Substitutions in a minibinder against LAMTOR5

The target was Ragulator complex protein LAMTOR5.

Target sequence: MEGALEQHLEDTMKNPSVVGVLCTDSQGLNLGCRGTLSDEHAGVISILAQQAAKLTSDPTDIPVVCLESDHGNIMIKKHDGITVAVHKLAS

Starting minibinder sequence: VEVVVVIEDEEEEEEVEVEEEAEEEVVEALLNSSRIRKMRRLARILKNLKKSGAGSLISSFKYIYIFYKIGGVSVSAIFKLSKNGVTAYVKVQ

Co-folded model of the target and the binder:
Amino acid sequence: MEGALEQHLEDTMKNPSVVGVLCTDSQGLNLGCRGTLSDEHAGVISILAQQAAKLTSDPTDIPVVCLESDHGNIMIKKHDGITVAVHKLAS
Amino acid sequence: VEVVVVIEDEEEEEEVEVEEEAEEEVVEALLNSSRIRKMRRLARILKNLKKSGAGSLISSFKYIYIFYKIGGVSVSAIFKLSKNGVTAYVKVQ
Repeated sequence: MEGALEQHLEDTMKNPSVVGVLCTDSQGLNLGCRGTLSDEHAGVISILAQQAAKLTSDPTDIPVVCLESDHGNIMIKKHDGITVAVHKLAS
Repeated sequence: VEVVVVIEDEEEEEEVEVEEEAEEEVVEALLNSSRIRKMRRLARILKNLKKSGAGSLISSFKYIYIFYKIGGVSVSAIFKLSKNGVTAYVKVQ
């Protein structure tokens, strides 16, 4: 299981515009990260995904959170209990 | 921090029809006290993150967009982060 996740992180980082990636569980545990995203970000990312999920009325809807920053954008999406955040710089 | 619900013109016929048929229900759903509390809570969380996170990637955020659905209707919540607080908007796609 961890090997497949680690491969996913590596594959995500292959995109040249991606400078960080982090996966967390529903409890905020850092499952793995690369680049600009690290363990200190796992809790916040998990909280944002959890709060975003509370806004929808459709339990099958998966909200997308986009954070716009001076360092680029962070896109956060939850899938099967795993929250994935990807940090991309403007090209 | 205020939660502001804003309905934007986006789709000519579909948006108008949805607003007319669900005017009270759509407005009620967007202004539901439970949903407003959720929006206010999130705005508070974002304000605290920006205030306490000097040097962090998250402390640099100016806008946060959340794309989701209410009753099959695409909605975006927009949180504008400023020095004085967080302003929240809701835009119906």

All structures and binding effects described here were computed, and none was measured.

The first variant, F61Y with A77P, was predicted to bind worse than the starting design, which remained the baseline. The binder's loop residue 61 kept target Leu67, Glu68 and Ser69 but lost Ile74, and its Lys69 lost a backbone hydrogen bond to target Thr56. Position 77 only grazed the target, though proline may have strained its strand.

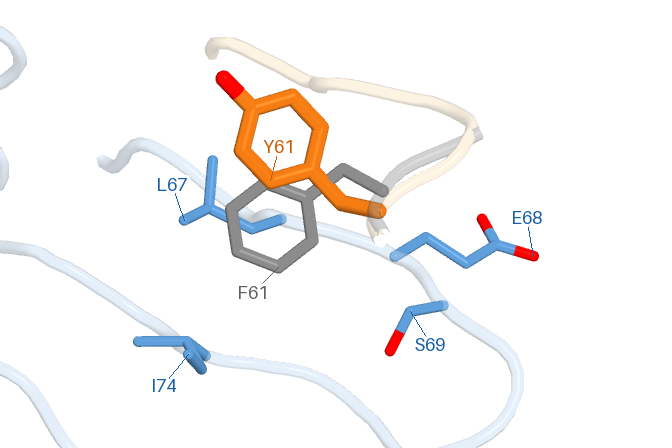
F61Y beside target Leu67, Glu68, Ser69 and Ile74, with the old side chain gray, the new one orange and target residues blue. Dashes in these pictures mark polar contacts in a single prediction; some don't hold up in repeat predictions, and the text doesn't count them.

S56K with Y65K was predicted to bind better and became the baseline. Binder position 56 made no lasting contact. On the second strand, Lys65 kept tyrosine's backbone pairing with target Cys66 and replaced its hydrogen bond to target Glu68 with a salt bridge. Charge complementarity was a plausible cause, though neither substitution was tried alone.

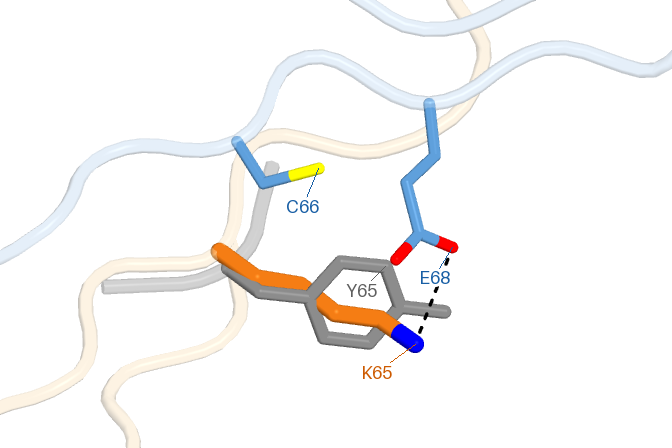
Y65K with target Cys66 and Glu68.

K38L with F61Y left predicted binding about the same, and the baseline stood. The binder's helical position 38 lay at the fringe, near target Lys54, with either side chain. Tyr61 reproduced phenylalanine's packing except against target Asn73.

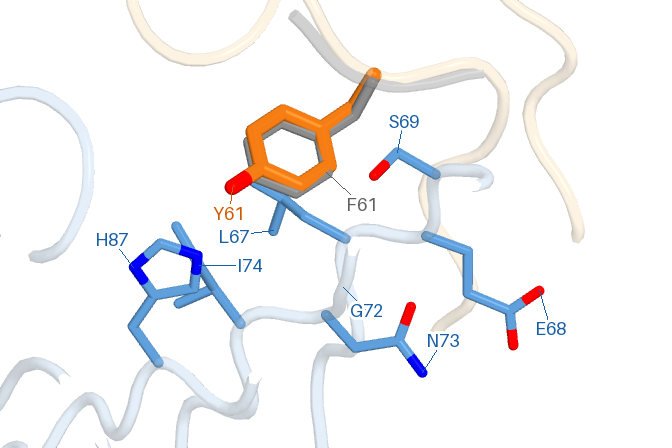
F61Y among target Leu67, Glu68, Ser69, Asn73 and Ile74.

For I66M with F67I, predicted binding was essentially unchanged, and neither was kept. The binder's Met66 covered target Ala52, Leu55 and Val65 as isoleucine had, suggesting that either aliphatic side chain suited this patch. Its Ile67 lost side-chain packing on target Val64 but preserved the backbone hydrogen bond.

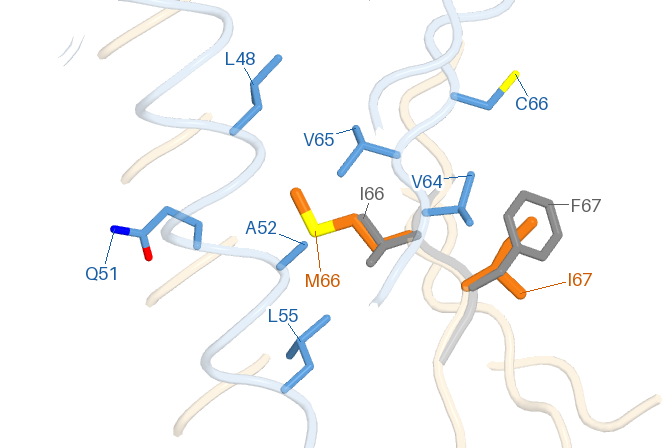
I66M and F67I near target Ala52, Leu55, Val64 and Val65.

Combining E10T, M39I, I58L and F61Y gave a variant predicted to bind better, and all four entered the baseline. Binder positions 10 and 39 had little or no target contact. In the third helix, Leu58 reached target Leu67 as well as Val44, perhaps improving hydrophobic packing. Tyr61 again lacked the contact with target Asn73 and, having appeared in variants with different outcomes, could not be given the credit.

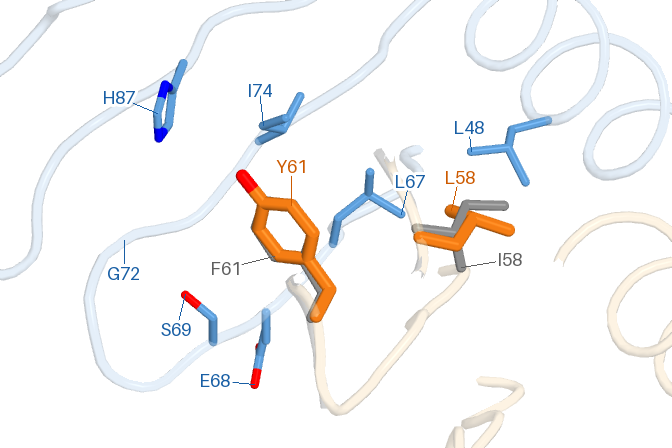
F61Y and I58L near target Leu48, Leu67, Glu68, Ser69 and Ile74.

V1D with I64V was predicted to bind better and was carried forward. The binder's first residue had no persistent target contact, and its Val64 rested on target Leu67 just as isoleucine had. The contacts did not explain the gain.

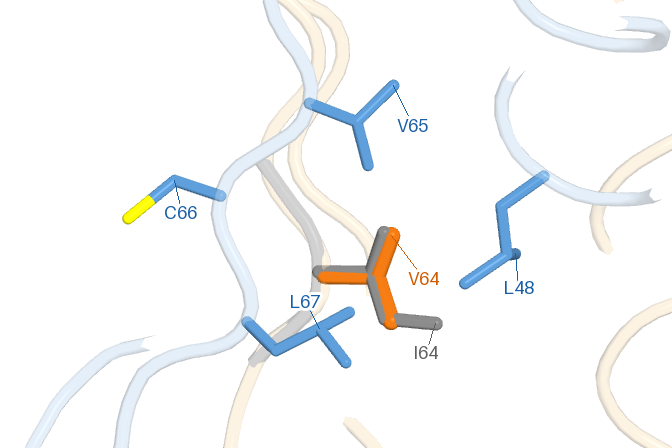
I64V near target Leu48, Val65, Cys66 and Leu67.

L57A with Y61Q was predicted to bind worse and was dropped. The binder's Ala57 kept target His41 and Val44 but no longer reached Ile74, while its Gln61 retained only Leu67, losing Glu68, Ser69 and Ile74. Shortening one side chain and making the other polar probably left this hydrophobic area poorly covered.

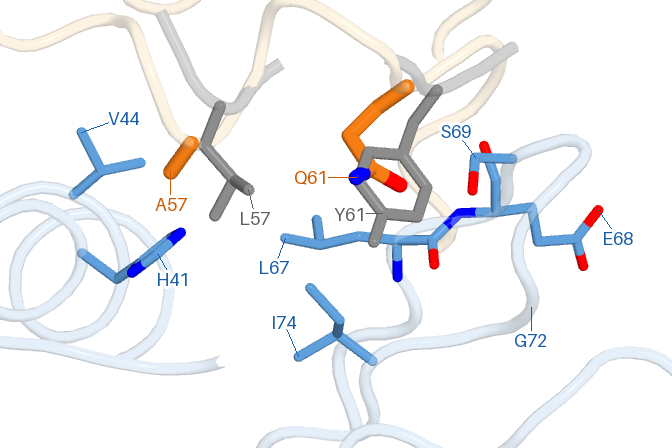
Y61Q and L57A with target His41, Val44, Leu67, Glu68, Ser69 and Ile74.

L57F with F67Y made no appreciable difference to predicted binding, so the baseline stayed. The binder's Phe57 packed against target His41 and Val44 but not Ile74, suggesting that this last contact was dispensable. Its Tyr67 engaged target Val64 as phenylalanine had.

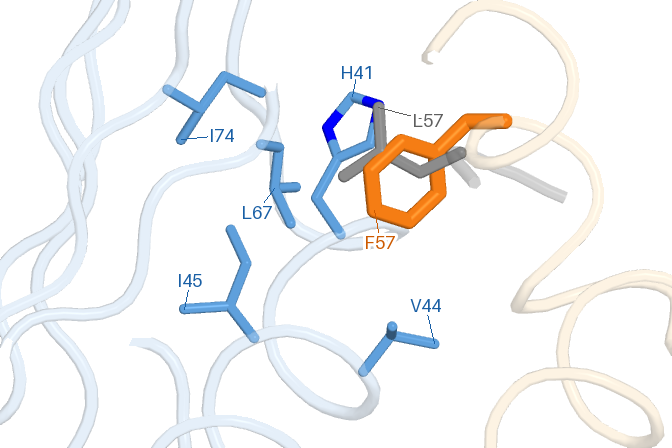
L57F near target His41, Val44 and Ile74.

The variant with S60R, Y61M, K65R and F67P was predicted to bind worse and was set aside. The binder's Arg60 stayed peripheral, Met61 lost target Ser69, and Arg65 preserved the salt bridge to target Glu68. Its Pro67 lost both packing and backbone hydrogen bonding with target Val64. Proline has no amide hydrogen to donate, making disrupted strand pairing a likely contributor.

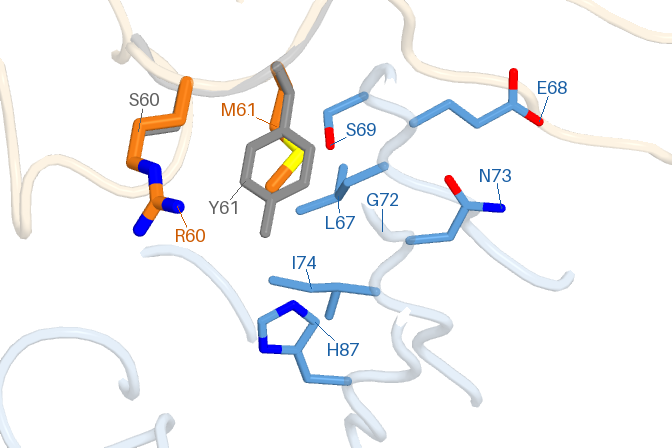
Y61M and S60R near target Leu67, Glu68, Ser69 and Ile74.

L58Y with Y63N was predicted to bind far worse and was not retained. The binder's Tyr58 lay against target Val44 instead of Leu67, and its Val64 also lost target Leu67. Asn63 kept the backbone bond to target Glu68. The larger ring may have disturbed packing, or asparagine may have destabilized the strand, but the contacts hardly accounted for so large a decline.

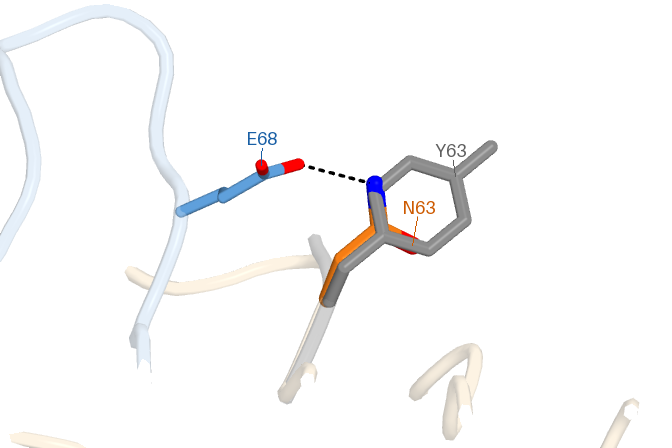
Y63N with target Glu68.

With L42Y, K62D, I66D and K69L, the design was predicted to bind far worse, and the baseline held. No reliable bound arrangement emerged, so only the old contacts offered clues. The binder's Leu42 had packed on target Gln51 and Leu55, and its Lys69 on target Asp61. Its Lys62 had formed a salt bridge with target Asp70, which aspartate would be expected to repel, while I66D put a charge where isoleucine had covered a hydrophobic patch. Any of these could have contributed.

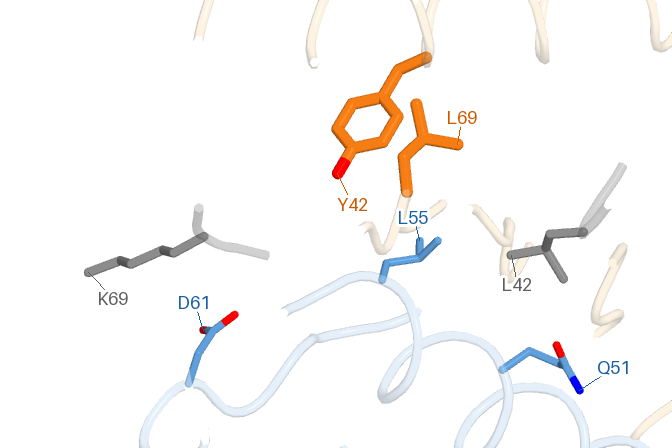
K69L and L42Y laid onto the baseline's pose, with target Gln51, Leu55 and Asp61.

F67W with Y68H was predicted to bind worse and was discarded. The binder's Trp67 maintained the interactions with target Val64, and His68 kept target Leu55, Thr56 and Pro63 while adding Asp61. However, binder Lys69 lost its hydrogen bond to target Thr56 and its packing on Asp61, and binder Leu42 lost target Leu55. These losses may have outweighed new hydrogen bonds from the binder's second helix.

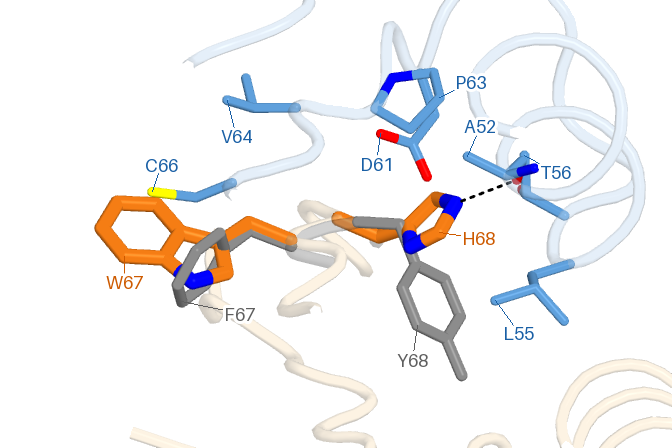
Y68H and F67W with target Leu55, Thr56, Asp61, Pro63 and Val64.

I66G with Y68W was predicted to bind far worse, leaving the baseline in place. Glycine removed the binder's packing at position 66 on target Ala52, Leu55 and Val65. Its Trp68 gained packing and a hydrogen bond to target Ala52 but lost Thr56. The larger ring apparently could not compensate for an emptied hydrophobic site and a more flexible strand.

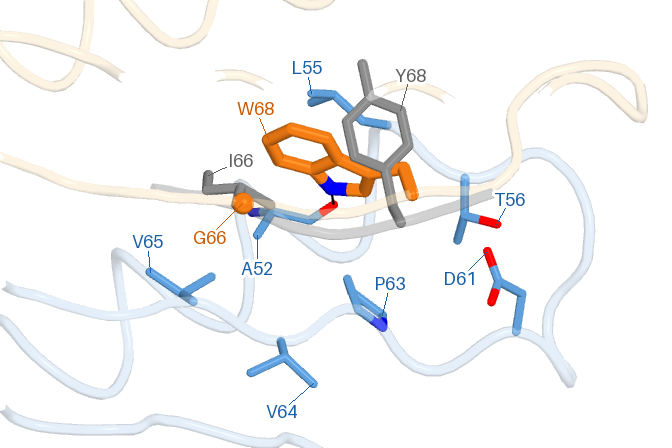
Y68W and I66G near target Ala52, Leu55, Thr56, Pro63 and Val65.

L58W with I66Y was predicted to bind worse and was not adopted. The binder's Trp58 exchanged target Leu67 for Val44 and Leu48. Its Tyr66 kept isoleucine's partners, added target Leu48 and Gln51, and hydrogen-bonded to the Leu48 backbone. The added contacts did not explain the decline, although crowding by the rings was possible.

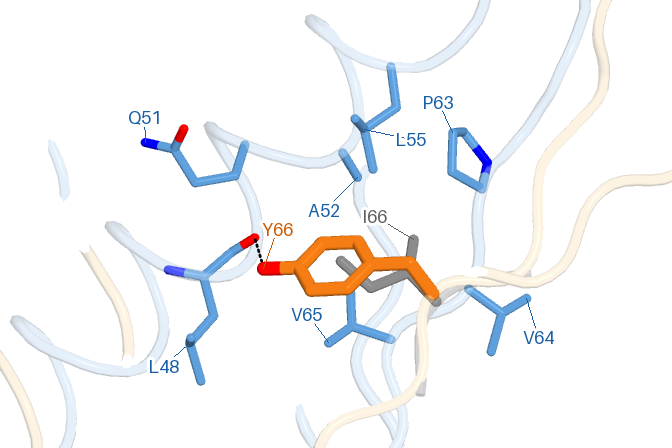
I66Y with target Leu48, Gln51, Ala52, Leu55 and Val65.

L57R with K65R was predicted to bind worse, and the baseline was kept. The binder's Arg65 made the same contacts as lysine. Its Arg57 formed a salt bridge with target Glu40 but left Val44 and Ile74, suggesting that the ion pair did not repay the lost hydrophobic packing.

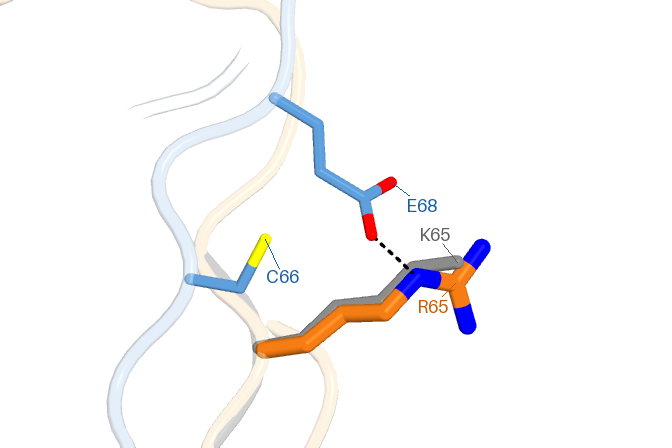
K65R with target Cys66 and Glu68.

L57K, Y61V, K65R and K69Q together were predicted to bind worse and were not carried forward. The binder's Lys57 likewise traded target Val44 and Ile74 for Glu40, and its Val61 touched only target Leu67. Arg65 and Gln69 preserved their predecessors' contacts, the latter adding a backbone bond to target Ser57. Reduced packing at binder positions 57 and 61 was the likelier cause.

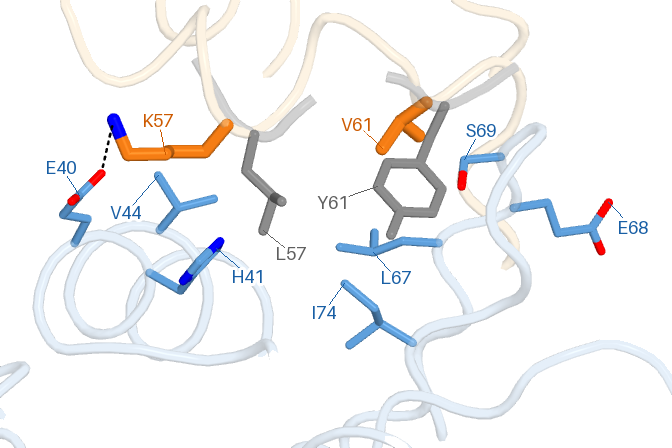
Y61V and L57K with target Glu40, His41, Val44, Leu67 and Ile74.

The best design carried V1D, E10T, M39I, S56K, I58L, F61Y, I64V and Y65K. It was predicted to bind far better than the start, with a confidently modelled interface.

Final sequence: DEVVVVIEDTEEEEEVEVEEEAEEEVVEALLNSSRIRKIRRLARILKNLKKSGAGKLLSSYKYVKIFYKIGGVSVSAIFKLSKNGVTAYVKVQ

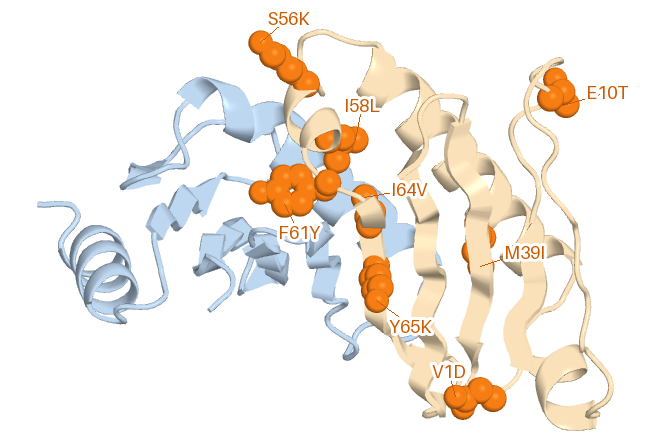
The final complex, with the target pale blue, the binder pale orange and side chains that differ from the start as orange spheres.

Because substitutions always came in groups, preferences at single positions remained inferences. The predictions favored a binder strand paired with the backbone of target Val64, Cys66 and Glu68, with lysines at binder positions 62 and 65 facing target Asp70 and Glu68. Along that strand, they favored valine or isoleucine at 64 against target Leu67, isoleucine or methionine at 66 against target Ala52, Leu55 and Val65, and tyrosine at 68 against target Leu55, Thr56 and Pro63. Position 67 tolerated phenylalanine, tyrosine or isoleucine.

Beside the strand, the predictions favored an aromatic residue at binder position 61 over target Leu67 and Ile74, leucine or phenylalanine at 57 on target His41 and Val44, and leucine at 58 on target Leu67. The binder's Leu42, Ile45 and Leu49 covered the target's helix. Disfavored variants included those with proline, glycine or aspartate in the pairing strand, large rings at 58 or 66, alanine or a positive charge at 57, or a nonaromatic residue at 61.